Scientist: The target is a universal stress protein from Cyanobacteriota: MYQKILVALDNSPARSTLLEKAISMAKAMQADLMLVHALSAYDESSPGLPVQSYHSYYPSVDSFAWETYQKRWLAYEKAEAEDLQKAVEEASAQEVKAEFKQAAGDPGRVICNVARSWEADLILIGNRGRTGLSEFLLGSVSNYVMHHAPCSVLVVHNKPTAKKSSAKHQTATVGTST

The starting minibinder is: SEEELQELLMKQVFHLVFPYYKEIDDEEELKRIVKSELEEFGKDHGLSEEQTELMIQWMRELVEALFEKKKKQ

A model of the two together, with the target as the first chain:
């Protein structure tokens, strides 16, 4: 049925589960697998701003801060590529032909652009591409992908972690001030 | 909050500029490409024209500063 499956990976805890599902589907369908990761501002592993505390329309750029940012970006880019390469090797160990693509940009646009250029016929994506403040302010990546994808989209819902502890949760009780 | 949104938008500008800056040595071509990406980002995320223009202005200032530093080397 599907022959070219694209999976969009992020740095969330659900990454490994989504990857396992993608490899399993590609193996069952004898499909090629493309692993995509966007190097984006919303990735918690991405470098912080090279400048601090802007509250105006006119940010300034310190040359030392920019040089530090460049080094952090290159390290981030390299670490993410190494993780994607490991994921390709995991797919290959299960006899799935896989490759990866890493690109900077807005995750939804990156995913759809790669799907278009690689001619994917299915996109697998998690239901939480952005989390916390980013999702609240900018919306969800999966919603963008569903509206703009050139092909079918399967949104994989992650089950809540099984860690529903019945034990009382620990609180750090050190001098509370109000 | 609007301040938190502005920080995210500024981070988006920086994250878009740097990867293209690595590959494109022409200041005007870099500005053109990133401007197009920011316009699409603004449309896709429902940003106002003012917010999108602010991102474009930040991008221009950043790119100009980066190329000024290149010329001094």
């Amino acid at each position: 049925m599907y022959q070219k499956i694209l999976v969009a990976l992020d740095n969330s805890p659900a990454r490994s589960t989504l990857l396992e599902k993608a490899i399993s589907m590609a193996k069952a369908m004898q499909a090629d697998l493309m692993l995509v990761h966007a190097l984006s501002a919303y990735d918690e592993s991405s470098p912080g701003l090279p400048v601090q505390s802007y509250h105006s329309y006119y940010p300034s750029v310190d040359s030392f801060a920019w040089e530090t940012y460049q080094k952090r970006w290159l390290a981030y880019e390299k670490a993410e590529a190494e993780d994607l390469q490991k994921a390709v090797e995991e797919a290959s160990a299960q006899e799935v032909k896989a490759e990866f693509k890493q690109a900077a940009g807005d995750p939804g646009r990156v995913i759809c652009n790669v799907a278009r250029s690689w001619e994917a016929d299915l996109i697998l994506i998690g239901n939480r591409g952005r989390t916390g403040l980013s999702e609240f302010l900018l919306g969800s990546v999966s919603n963008y992908v569903m509206h703009h994808a050139p092909c079918s989209v399967l949104v994989v819902h992650n089950k809540p972690t099984a860690k529903k502890s019945s034990a009382k949760h620990q609180t750090a009780t050190v001098g509370t001030s109000t | 909050s609007e301040e938190e949104l502005q920080e995210l938008l500024m981070k988006q500008v920086f994250h878009l500029v740097f990867p293209y800056y690595k590959e494109i040595d022409d200041e005007e071509e870099l500005k053109r490409i990133v401007k197009s990406e920011l316009e699409e980002f603004g449309k896709d995320h429902g940003l106002s024209e003012e917010q999108t223009e602010l991102m474009i202005q930040w991008m221009r200032e950043l790119v100009e500063a980066l190329f000024e530093k290149k010329k001094k080397q």

The structures and effects discussed here are a model's predictions, plausible but untested by experiment.

What does H15F do?

Colleague: Binder H15 rests against the target's S40, A41 and W73. Predicted binding is essentially unchanged, so the start remains the running best. Phenylalanine also reaches target L39, S46, P47 and Y76, but binder D44 loses its hydrogen bond to target Y144, perhaps offsetting the gain.

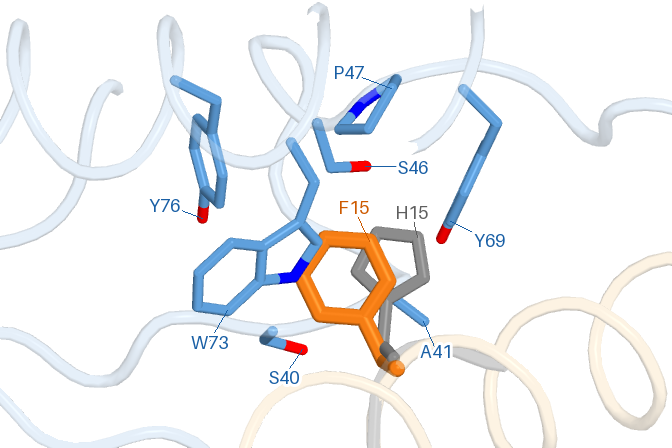
H15F near target S40, A41 and W73, with the old side chain gray, the new one orange and target residues blue. Each close-up shows one of several predicted models, with close polar atoms joined by dashes; only those that persist from model to model count as bonds in the text.

Scientist: And H45R?

Colleague: Binder H45 hydrogen-bonds to target D106, R130 and the L138 backbone. The replacement is predicted to be harmless, but is not kept. Arginine forms a salt bridge with D106 and bonds to the target's L137 backbone, apparently trading one polar network for another.

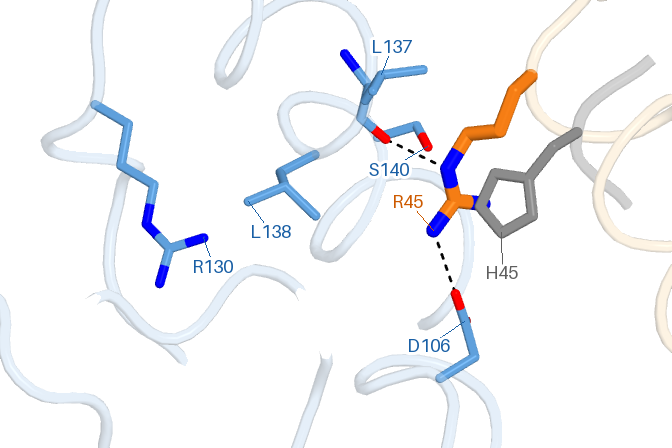
H45R beside target D106, R130, L137 and L138.

Scientist: What about L5Q+L66M?

Colleague: Binder L5 touches target L137, and binder L66 touches target W66. The pair ranks about level and is set aside. Both new side chains keep those partners, which probably explains the tie.

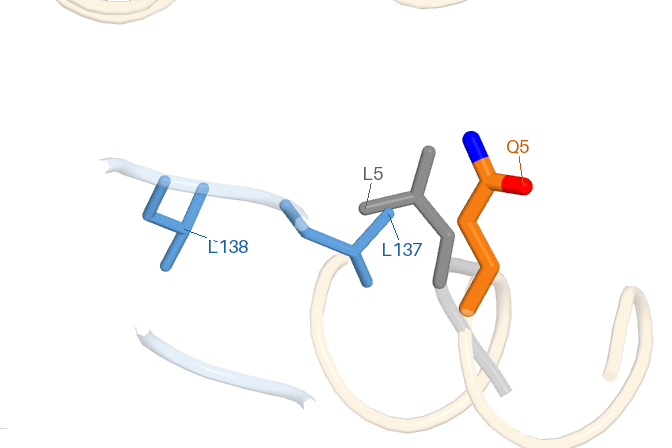
L5Q beside target L137 and L138.

Scientist: How does K69I fare?

Colleague: Binder K69 makes a salt bridge with target E67. The modelled interface improves, giving a new running best. Isoleucine lies against target S63 and W66, suggesting that nonpolar packing is worth more here than an ion pair competing with water.

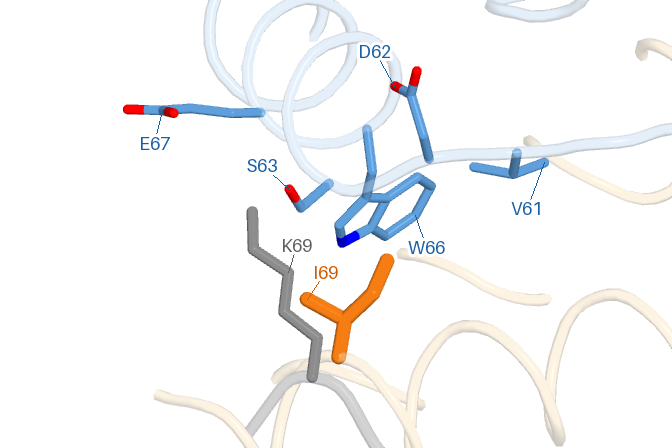
K69I among target S63, W66 and E67.

Scientist: And L66N?

Colleague: Binder L66 sits against the ring of target W66. Predicted affinity is lower, so leucine stays. The model finds no reliable placement for this binder, leaving no contacts to interpret. Since methionine is tolerated, short, polar asparagine may simply cover the ring poorly.

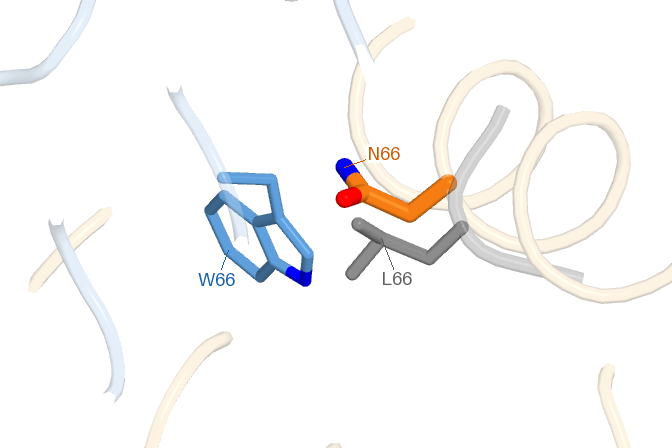
L66N beside target W66.

Scientist: What does H15F do with I69 in the binder?

Colleague: Binder H15 now hydrogen-bonds to target S46 and Y69, besides touching S40, A41 and W73. The modelled interface holds steady, and histidine is retained. Phenylalanine gives up those bonds but adds target L39, P47 and Y76, so broader packing plausibly compensates.

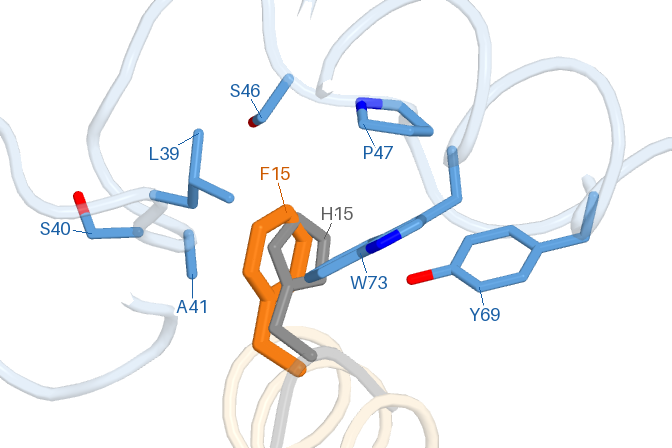
H15F among target S40, A41, S46, Y69 and W73.

Scientist: What happens with S1G+K22R?

Colleague: Binder S1 only grazes target L133, while binder K22 forms a salt bridge with target E77. The pair ranks higher and becomes the running best. Glycine has no lasting contact, arginine keeps the bridge, and binder F14 and H15 gain packing on target P59 and Y69, respectively. Arginine's broad charged group may suit E77, but neither replacement can be credited alone.

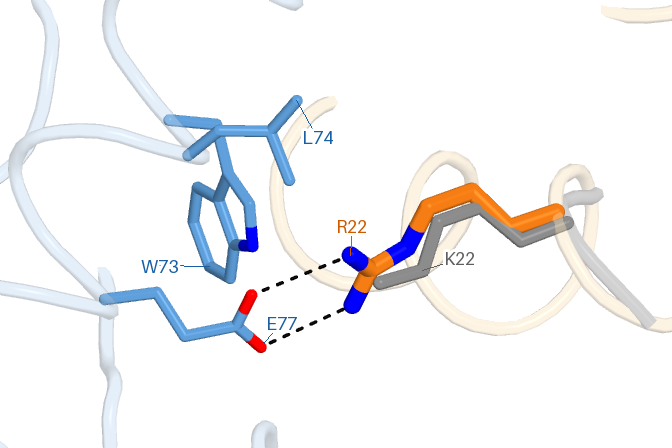
K22R near target W73, L74 and E77.

Scientist: And F14A?

Colleague: Binder F14 nestles among target L49, P50, P59, V61 and W66. The replacement is predicted to be harmful and is dropped. Alanine only brushes the target, and binder H15 loses its bonds to target S46 and Y69. The large ring probably both fills this hydrophobic pocket and steadies its neighbor.

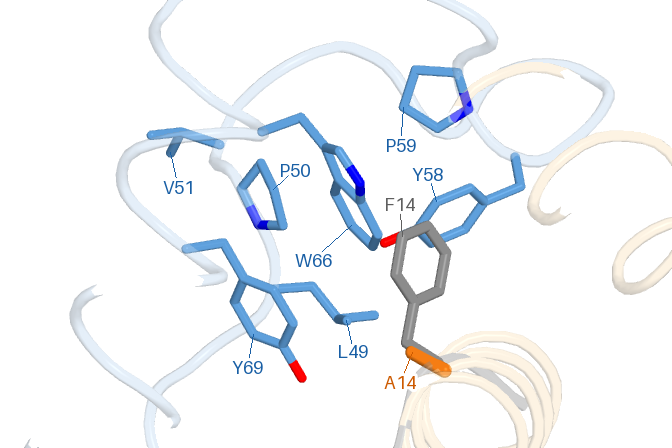
F14A among target L49, P50, P59 and W66.

Scientist: What about Q12E?

Colleague: Binder Q12 lies against target A41. Predicted binding is reduced, so glutamine remains. Glutamate makes only faint contact with target A41, Y42 and D106, and binder K11 loses its hydrogen bond to target S46. Repulsion from the acidic D106 is a likely cause.

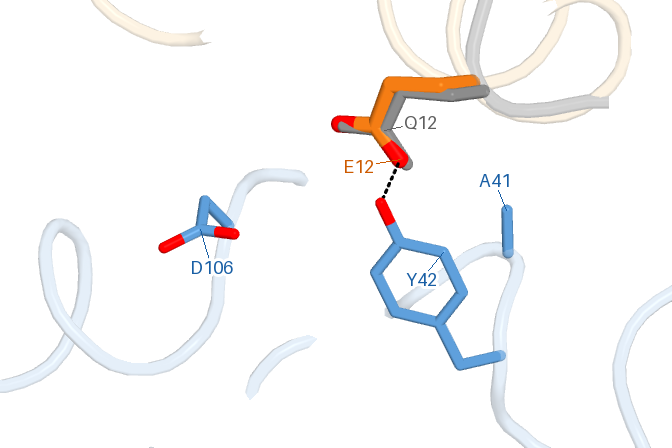
Q12E near target A41, Y42 and D106.

Scientist: And F41A?

Colleague: Binder F41 leans on target D106. The modelled interface deteriorates, and the replacement is discarded. Alanine makes no stable contact, and binder F14 and W58 both lose target P59. Such distant effects suggest that the ring helps position the binder's helices.

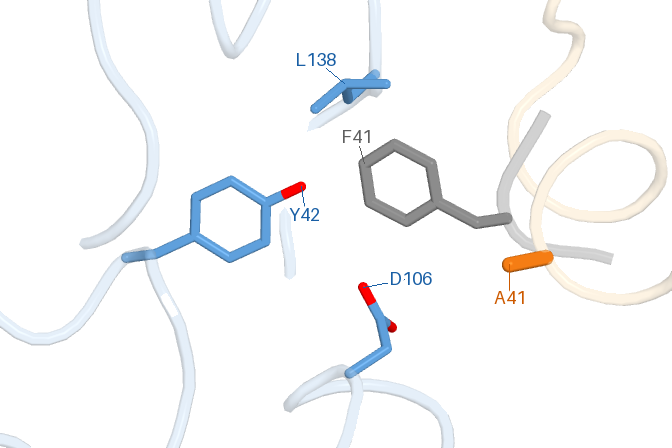
F41A near target Y42, D106 and L138.

Scientist: How about L8F?

Colleague: Binder L8 contacts target S134 and L138. Predicted affinity is higher, and F8 joins the running best. The ring keeps both partners and extends to target A41 and Y42, probably filling space that leucine leaves open. Binder H15 also gains a hydrogen bond to the target's P47 backbone.

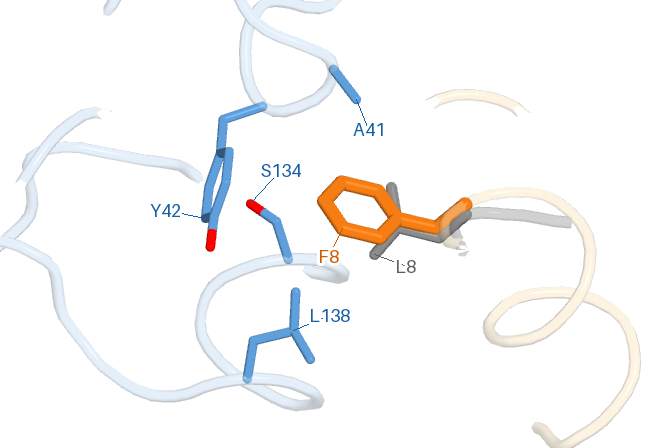
L8F among target A41, Y42, S134 and L138.

Scientist: What comes of L16V+E61M?

Colleague: Binder L16 scarcely reaches target G105, and binder E61 rests on target Y58. Together they leave predicted binding about the same and are not adopted. Valine has no steady partner, methionine keeps Y58, and binder F8 trades target S134 and L138 for L133 and L137. Contacts seem to shift with little net gain.

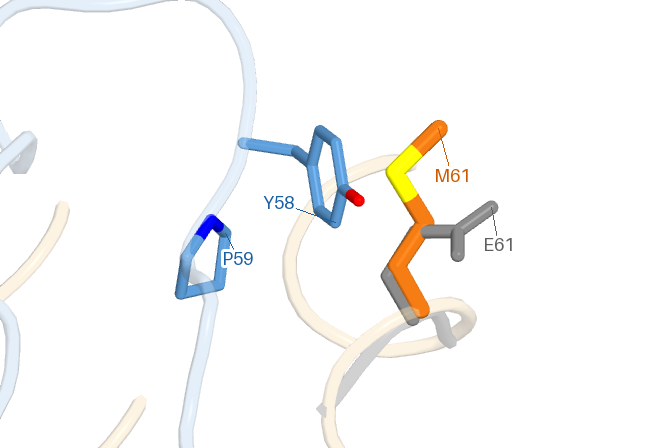
E61M beside target Y58 and P59.

Scientist: And Y21T?

Colleague: Binder Y21 packs against target W66. This trial ranks lower, so tyrosine stays. Threonine hardly reaches the tryptophan, and is likely too short to replace the contact between rings.

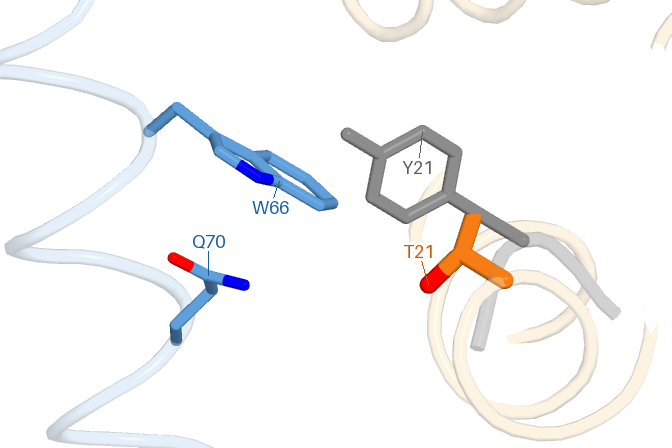
Y21T near target W66 and Q70.

Scientist: What about H15W+L66Y?

Colleague: Binder H15 is surrounded by target S40, A41, S46, P47, Y69 and W73, with hydrogen bonds to S46, Y69 and the P47 backbone. Binder L66 touches target W66. Predicted binding is greatly reduced, and neither replacement is kept. No dependable arrangement of the complex emerges. Either larger ring could crowd its site, but this trial cannot say which.

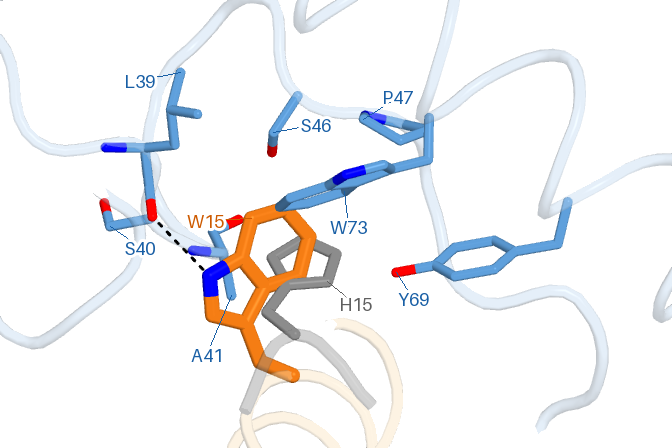
H15W among target S40, A41, S46, P47, Y69 and W73.

Scientist: And F8Y?

Colleague: Binder F8 touches target A41, Y42, S134 and L138. The replacement is predicted to be harmful, so phenylalanine remains. Tyrosine has the same partners, so the contacts don't explain it. Partly burying a hydroxyl without a hydrogen bond is one possible cost.

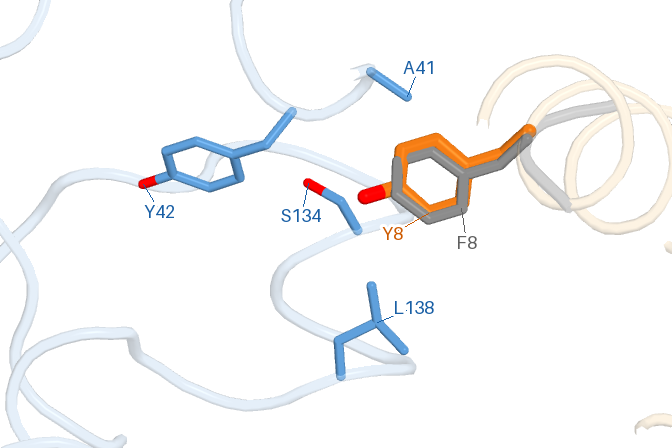
F8Y among target A41, Y42, S134 and L138.

Scientist: How does A65Q fare?

Colleague: Binder A65 has no consistent contact with the target. The modelled interface improves, and this becomes the running best. Glutamine hydrogen-bonds to the backbone of target P59 and V61 and packs against V61, while binder Q6 and W58 gain target Y57. Its long amide side chain seems to secure a loop that alanine cannot reach.

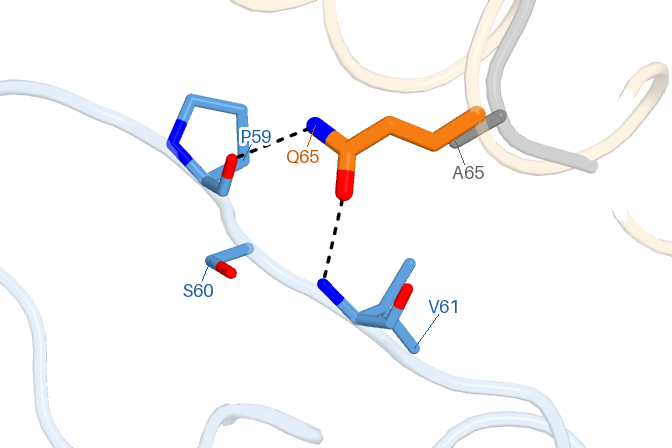
A65Q beside target P59, S60 and V61.

Scientist: And F14A with Q65 in the binder?

Colleague: Binder F14 contacts target L49, P50, P59, W66 and Y69, and its backbone hydrogen-bonds to Y69. The design ranks far lower, and F14 stays. Alanine keeps P50, Y69 and the bond but loses the rest, while binder M10 and L62 lose target Y58 and P59, respectively. Holding the loop by its backbone apparently cannot substitute for filling the pocket.

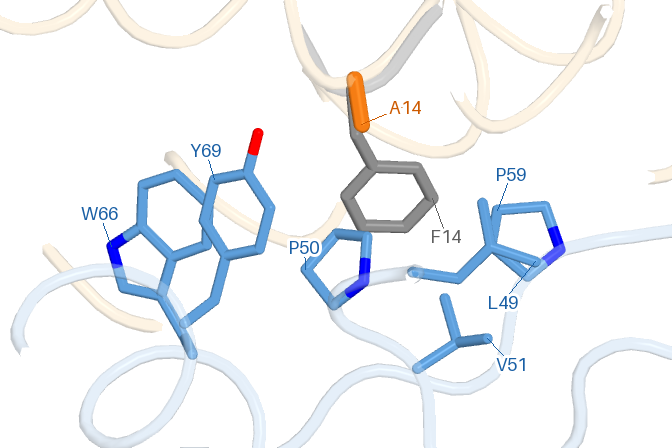
F14A among target L49, P50, P59, W66 and Y69.

Scientist: Which design is best overall?

Colleague: The one carrying S1G+L8F+K22R+A65Q+K69I, which ranks far higher than the start and has a confidently predicted interface: GEEELQEFLMKQVFHLVFPYYREIDDEEELKRIVKSELEEFGKDHGLSEEQTELMIQWMRELVEQLFEIKKKQ

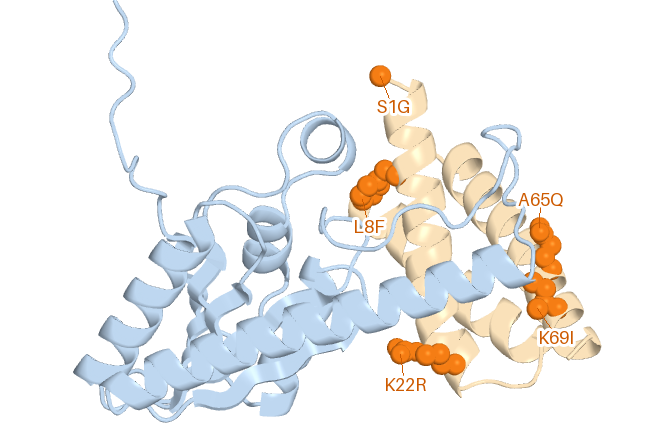
The final complex, with the target pale blue, the binder pale orange and side chains that differ from the start as orange spheres.

Scientist: What does this target want from a binder?

Colleague: The predictions favor aromatic and nonpolar packing, led by the binder's first helix. Binder F14 fills the pocket around target L49, P50 and W66, and binder F8 spans target A41, Y42 and L138. Binder position 15 accepts histidine or phenylalanine beside target W73. Binder F18, Y21 and L66 cover target W66, though F18 is never varied. Isoleucine is preferred to lysine at binder position 69, and a ring to alanine at 41.

Polar groups are favored where they have partners: binder Q65 at the backbone of target P59 and V61, histidine or arginine at binder 45 near target D106, and a positive charge at binder 22 facing target E77.

The predictions argue against shrinking binder F14, Y21 or F41, and against glutamate at 12, tyrosine at 8, asparagine at 66, or tryptophan at 15 combined with tyrosine at 66.